Tuning a minibinder against a bacterial prolyl isomerase

The target was a bacterial peptidyl-prolyl cis-trans isomerase: MTALKLEDTQVGTGPEAITGDTVEVHYIGRLADGKQFDTSCDRGQPFSFRLGAGQVIPGWDSGIVGMKVGGKRRLFIPANLAYGAASPSPDIPANSPLIFDVELLKVTKP

The starting design was a 70-residue minibinder: MKKYVYVIFDVKYPKKLHLPYGKKLTKEQAEETVELNKDVVAIEVPYEDGENLNLKELEKKYEKEIKKLQ

Backbone model:
Amino acid sequence: MTALKLEDTQVGTGPEAITGDTVEVHYIGRLADGKQFDTSCDRGQPFSFRLGAGQVIPGWDSGIVGMKVGGKRRLFIPANLAYGAASPSPDIPANSPLIFDVELLKVTKP
Amino acid sequence: MKKYVYVIFDVKYPKKLHLPYGKKLTKEQAEETVELNKDVVAIEVPYEDGENLNLKELEKKYEKEIKKLQ
Repeated sequence: MTALKLEDTQVGTGPEAITGDTVEVHYIGRLADGKQFDTSCDRGQPFSFRLGAGQVIPGWDSGIVGMKVGGKRRLFIPANLAYGAASPSPDIPANSPLIFDVELLKVTKP
Repeated sequence: MKKYVYVIFDVKYPKKLHLPYGKKLTKEQAEETVELNKDVVAIEVPYEDGENLNLKELEKKYEKEIKKLQ
């Protein structure tokens, strides 16, 4: 995964998220040009998933590991670790790299 | 041989299927996703290897089923 880039914008002080944990996040998703296409904040609730379980795009499963609760991380996700050649909506063209700002809110152990 | 994948739809905003999910899920992956997130449903979709799924078209095709599962 030589193209996945991670940038911790804030290092958290709480529990570390590892593969197999259930995590709860807020996020903002943007195209490479900065245009926002989605955010959990507009829906008024965090998003939850099992880390490493394939419930989310591969760039998330790889890129969120090692975050600590209270932390914020920017993920630079190449298209092949997101949606690839498929366009999931008009807001995300085919072969789009994506940028996510992720805030880790909670970790629950299995 | 028939194969199925599971696609997650937001019941409040169905046209916003793209993130962070909306890829081809197994039944187990989809079941856990809807257990953890009360705003979504999972739709079983017939799938052939190599097929690209168009999520906007699937949302239209399954609109009644998505509303029924709300």

The site centred on a hydrophobic pocket formed by the target's Y27, F37, F47, V56, I57, W60 and Y83. Around it lay charged D38, D42, R43 and R50, a loop carrying Q55, and a proline-rich loop from A86 to I92. The binder laid a loop bearing L19, P20 and Y21 into the pocket, while its first helix met the target near R50 and its third touched the target's P88 and P90.

Nothing here was made or assayed, so every structure and binding effect is a computed prediction. Each step mutated the reference, meaning the best design so far. Mutated residues belong to the binder, and their contact partners to the target.

1. L19M+L25Q+K56V left predicted affinity about level, so the start remained the reference. L19 had nestled against the target's F37, Y83 and I92, whereas methionine lay against R43, and the backbone hydrogen bond at this position moved from Y27 to Y83. Q25 added a hydrogen bond to the backbone of Q55, and the binder's new valine touched S89 instead of P90. Gains and losses may have cancelled.

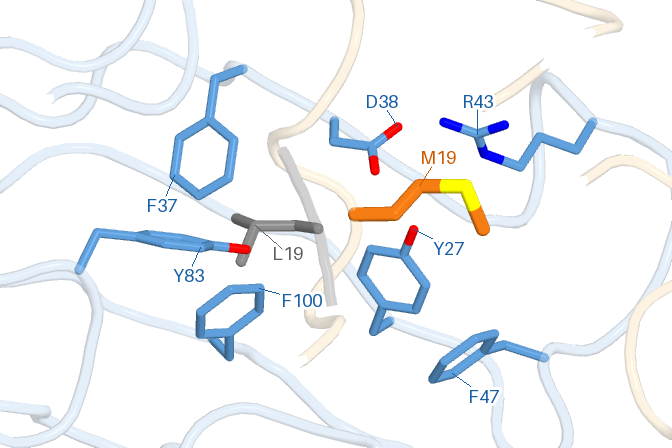
L19M near the target's F37, R43 and Y83, with the old side chain gray, the new one orange and target residues blue. Dashes in these pictures mark polar contacts in a single prediction; the description keeps to bonds found in a majority of the models.

2. Y21F+L25E+L55Q was predicted to be harmless but no help, and was not kept. F21 still rested on the target's F47, though the backbone hydrogen bond to Y83 went. E25 lost leucine's contact with the target's Q55, while glutamine at binder position 55 made a backbone hydrogen bond with P88. The tyrosine hydroxyl seemed dispensable.

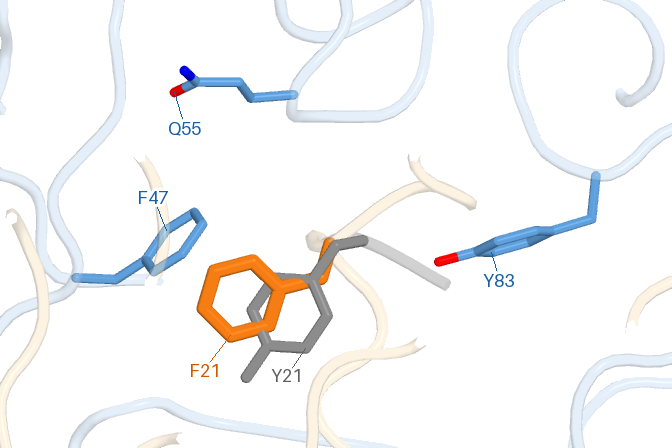
Y21F with the target's F47, Q55 and Y83.

3. K23F+D39Q was predicted to bind worse and was dropped. K23 had held no lasting contact, and D39 had only grazed the target's Q45. The variant could not be placed reliably on the target, so contacts offer no explanation.

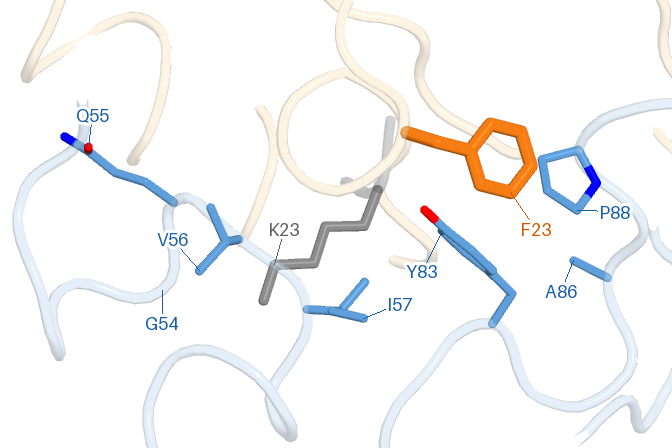
K23F with the target's Q55, V56, Y83 and P88.

4. With E32D+L55F, predicted binding hardly moved, and the reference stood. The shorter aspartate preserved the salt bridge to the target's R50 and the hydrogen bond to Q55, although it no longer packed against them. F55 only brushed P88. At position 32, the carboxylate appeared to matter more than chain length.

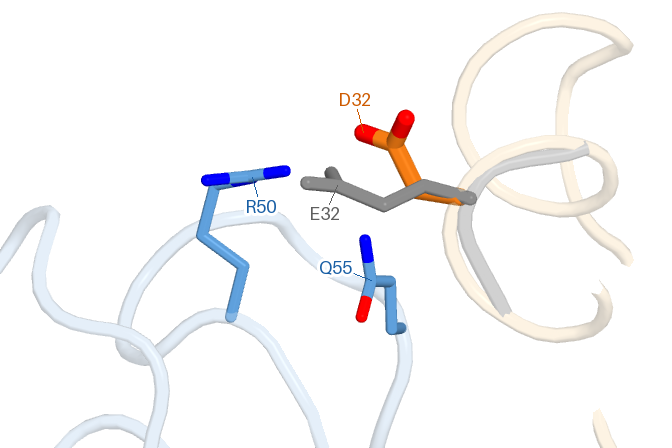
E32D beside the target's R50 and Q55.

5. Y21F+K23R+L55Y was a better predicted binder and became the reference. R23 lay against the target's Y83, where lysine had found no steady partner; arginine's flat guanidinium group suits an aromatic neighbour. Y55 took over leucine's contact with P88, and F21 stayed on F47. The binder's D10 gained a salt bridge to R43, but that bridge had also appeared in steps 1 and 2. Since Y21F had been part of a neutral step, R23 and Y55 were the likelier contributors.

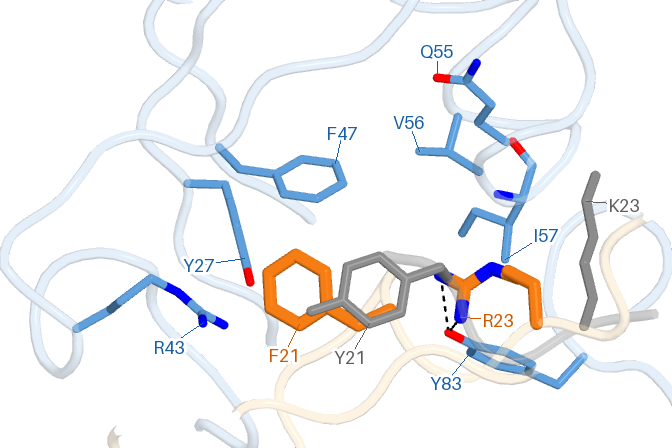
K23R and Y21F with the target's F47, Q55 and Y83.

6. Predicted affinity fell with L17F+P20R+E32D, which was discarded. P20 had sat among the target's Y27, F47 and W60. Arginine kept only F47 and brought its positive charge close to R43, a plausible cause of the decline. F17 also lost leucine's contacts with P88 and S89, while D32 retained its polar bonds.

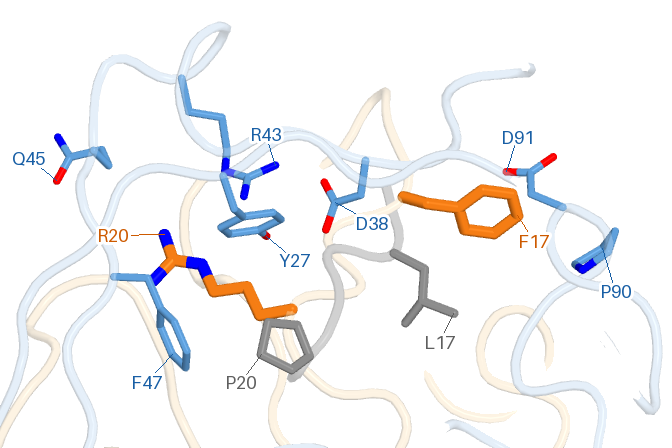
P20R and L17F with the target's Y27, R43, F47 and P90.

7. P20L+L53F+Y55N was expected to be a weaker binder and was set aside. L20 reached further into the pocket, adding the target's I57 and F100, but the binder's Y13, K16 and L19 lost contacts with R43, D42 and D38, respectively. F53 found no stable partner, and N55 stayed on P88, hydrogen bonding to its backbone. Proline's rigid ring may have held the loop in a shape that leucine could not.

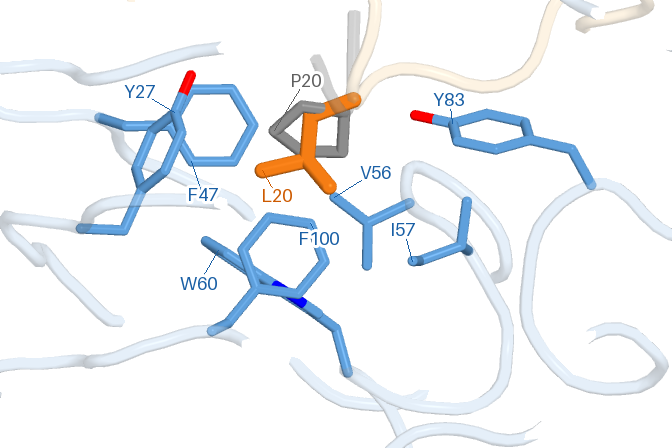
P20L among the target's Y27, F47, I57, W60 and F100.

8. L19I+E32Y was predicted to be harmful, leaving the reference unchanged. Isoleucine kept most of leucine's neighbours, including the target's F37, Y83 and I92, though not P88. Y32 still leaned on R50 but gave up the salt bridge and the hydrogen bond to Q55. Given that aspartate had been tolerated, losing the acid was the more likely problem.

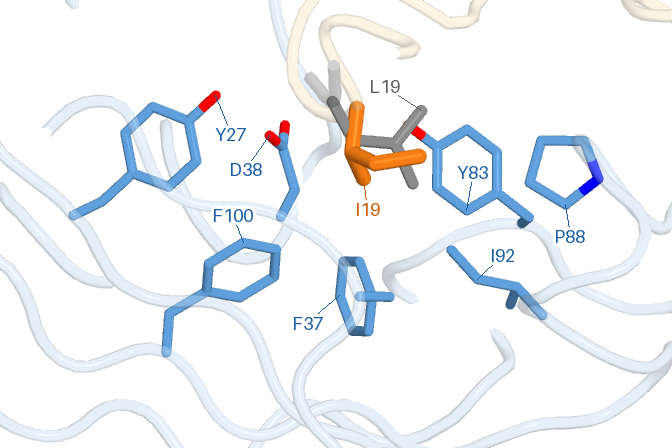
L19I with the target's F37, D38, Y83 and I92.

9. R23I+Y55V sent predicted affinity sharply down and was not retained. It replaced the arginine on the target's Y83 and the tyrosine on P88 with short, branched side chains, and no trustworthy bound structure emerged. As in step 3, a hydrophobic residue at position 23 accompanied the decline, though neither step isolated it.

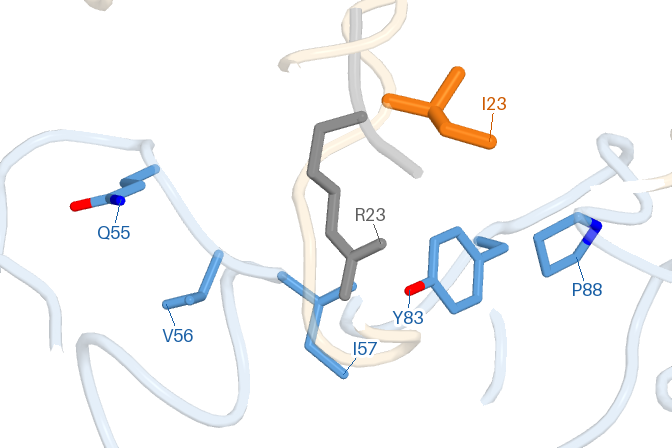
R23I with the target's Q55, Y83 and P88.

10. G22S+N54S was predicted to be helpful and became the reference. Neither original residue had made a steady contact. S22 now touched the target's V56 and formed a backbone-to-backbone hydrogen bond with Q55, perhaps because serine restrained the loop more than glycine had. S54 skimmed the target's S87 to S89, and the binder's Y55 gained a backbone hydrogen bond with P88, although its K56 left P90.

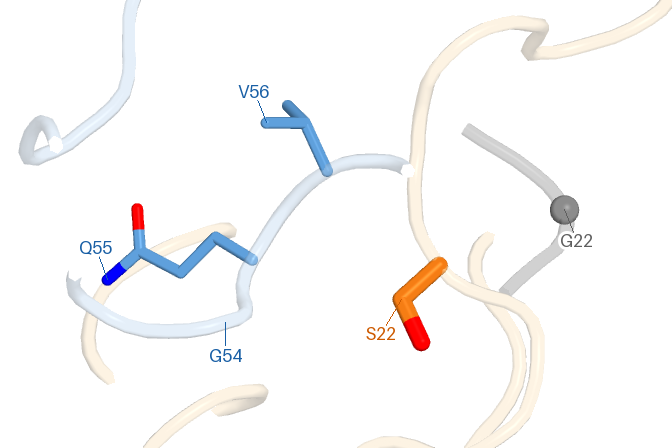
G22S beside the target's G54, Q55 and V56, with the old binder overlaid on the new pose.

11. L19A+L36K was a poorer predicted binder and was dropped. Leucine at 19 had touched the target's F37, Y83, P88 and I92, while alanine reached only F37. K36 preserved the packing on the target's T22, S48 and F49 and added a hydrogen bond to T22. The bulkier methionine had been tolerated at 19, so alanine may simply have been too small.

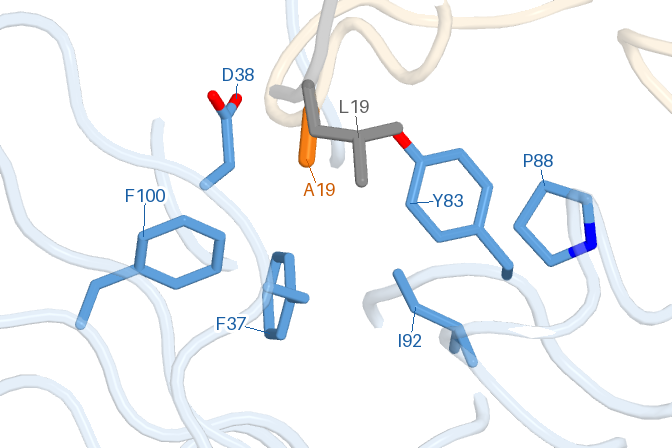
L19A with the target's F37, Y83, P88 and I92.

12. Predicted affinity rose with L17R+V40T+K56E, making it the reference. The contacts do not explain why. Neither R17 nor T40 held the target steadily, E56 merely grazed P90, and the binder's L19 lost its packing on Y83 and I92.

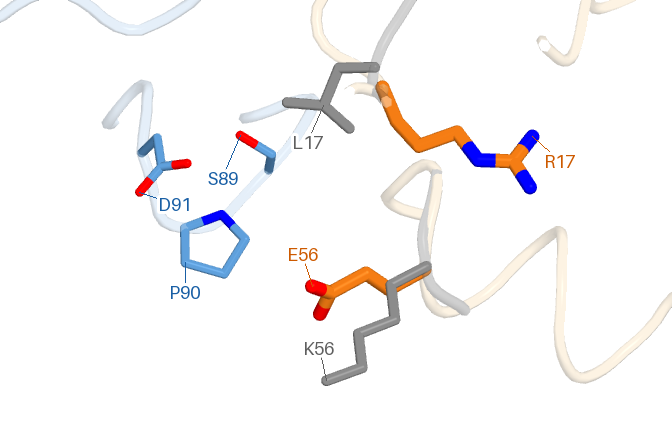
L17R and K56E near the target's S89, P90 and D91.

13. L19E+P20Y was predicted to bind far worse and was discarded, despite plentiful contacts. Y20 kept proline's packing on the target's Y27, F47 and W60 and its backbone hydrogen bond with I57. E19 hydrogen bonded to D38 and S89, but lay against F37 and I92. Burying a carboxylate in that greasy spot, near the acidic D38, was probably costly, and losing proline's rigidity may have added to it.

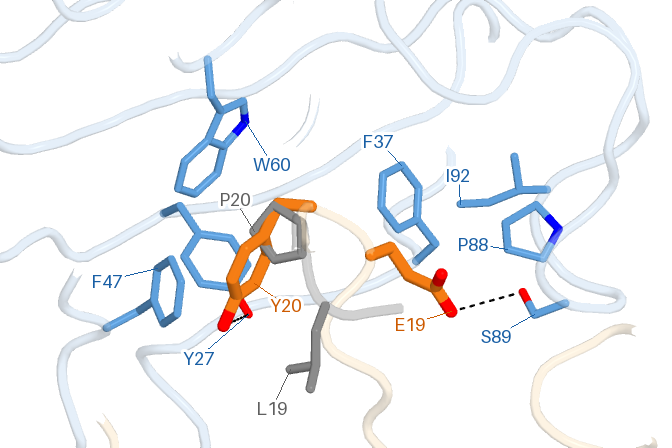
P20Y and L19E with the target's Y27, F37, F47, W60 and I92.

14. P20L+F21H was expected to be a weaker binder, so the reference held. L20 again added the target's I57 and F100, and the more polar H21 remained on F47, while the binder's S22 lost its packing on the target's V56. As in step 7, filling more of the pocket came with no net gain.

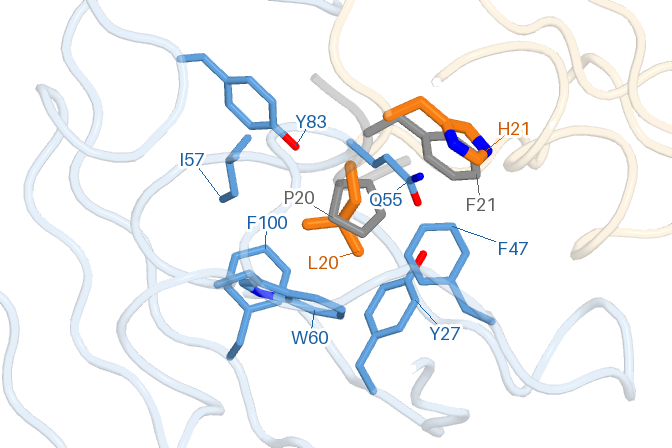
P20L and F21H with the target's Y27, F47, I57, W60 and F100.

15. Y13K+L25V was predicted to be very harmful and was not kept. Y13 had rested on the target's R43. Lysine gained a salt bridge to D38 and a hydrogen bond to the backbone of T39, but put a positive charge beside R43. V25 lost leucine's packing on Q55. Because E25 had lost that contact in a neutral step, charge repulsion at 13 was the stronger suspect.

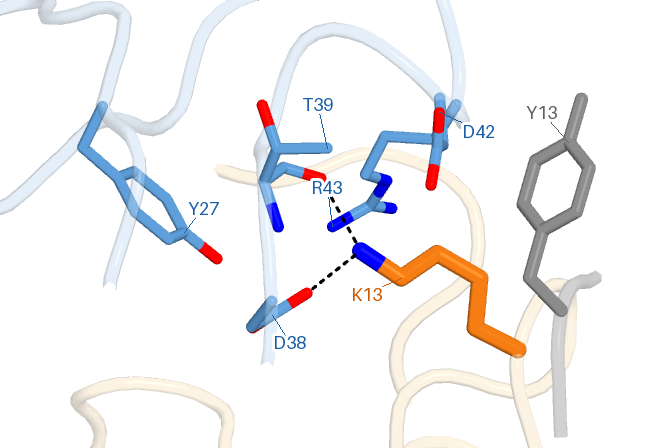
Y13K with the target's D38, T39 and R43.

16. H18L+T33S+L69N was predicted to bind better and became the reference. H18 had only brushed the target's D38, whereas leucine packed against R43, presumably suiting its nonpolar stretch. The binder's R17 picked up hydrogen bonds to S89 and the backbone of F37, although K16 lost its salt bridge to D42. Position 33 still barely reached Q55 and 69 stayed off the interface, making L18 the most plausible contributor.

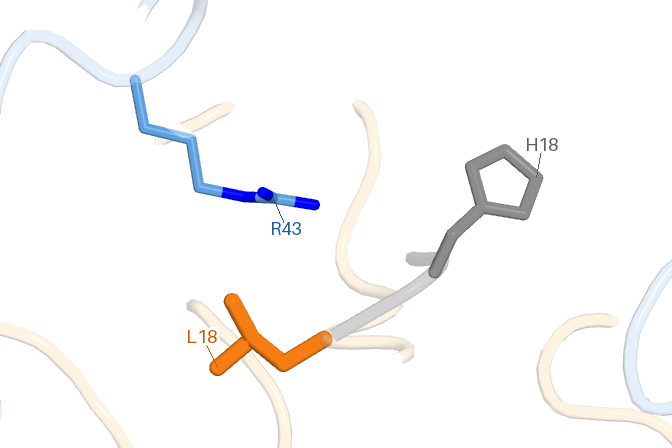
H18L beside the target's R43, with the old binder overlaid on the new pose.

17. R17W+Y55F was expected to be a stronger binder and took over as the reference. Tryptophan gave up arginine's hydrogen bonds and a salt bridge to the target's D91, and instead lay across S89 and P90. Aromatic rings stack well on proline, which may have repaid the loss. F55 kept tyrosine's packing and backbone hydrogen bond with P88. The binder's L18 also reached F47, and R23 bonded to the backbone of S87.

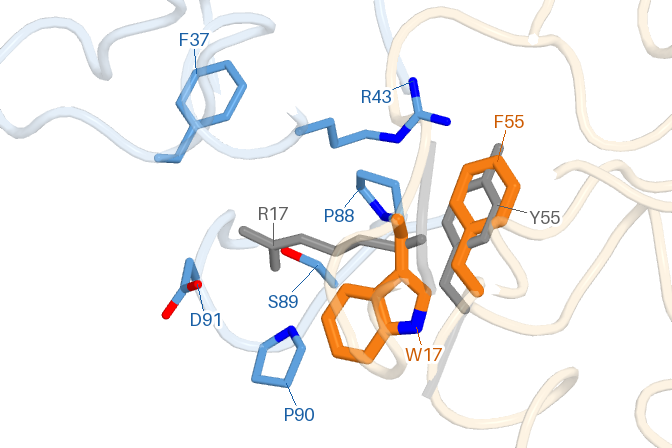
R17W and Y55F with the target's P88, S89, P90 and D91.

18. With L19E+F21E, predicted affinity fell steeply, and the reference stayed. L19 had touched the target's F37, D38, P88 and S89, and F21 had covered F47. The variant had no dependable bound structure, probably because two acids were a poor match for this largely hydrophobic surface.

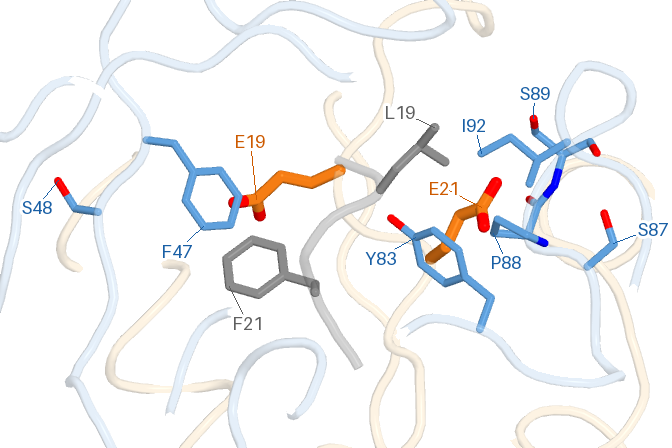
L19E and F21E near the target's F47, Y83 and P88, with the variant overlaid on the earlier design's pose.

The best design came from step 17 and combined the mutations of steps 5, 10, 12, 16 and 17. It had a confidently modelled interface and was predicted to bind far better than the start: MKKYVYVIFDVKYPKKWLLPFSRKLTKEQAEESVELNKDTVAIEVPYEDGENLSFEELEKKYEKEIKKNQ

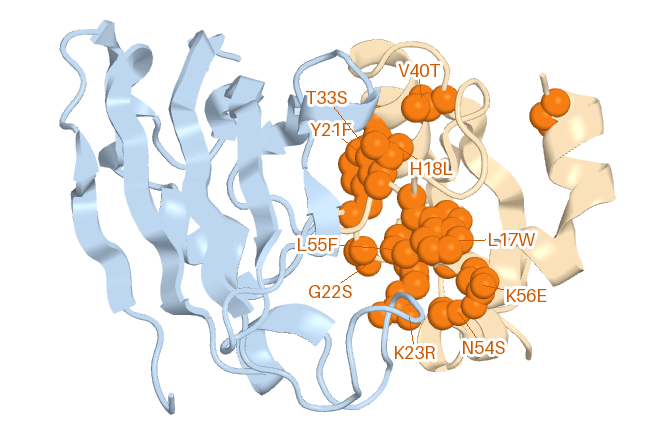
The final complex, with the target pale blue, the binder pale orange and side chains that differ from the start as orange spheres.

Mutations always came in groups, so preferences at single positions remain inferences. The predictions favored a hydrophobic binder loop in the pocket: leucine at 18 against the target's R43 and F47, a sizeable nonpolar residue at 19 by F37, proline at 20 among Y27, F47 and W60, and phenylalanine or tyrosine at 21 on F47. Serine at 22 and arginine at 23 followed, bonding to the target's backbone at Q55 and at A86 and S87.

Around the rim, they favored tryptophan at 17 and an aromatic ring at 55 against the target's P90 and P88, tyrosine at 13 on R43, and an acid at 32 facing R50. They disfavored acids or alanine at 19, every tested replacement of P20, hydrophobic residues at 23, and positive charges that came close to the target's R43.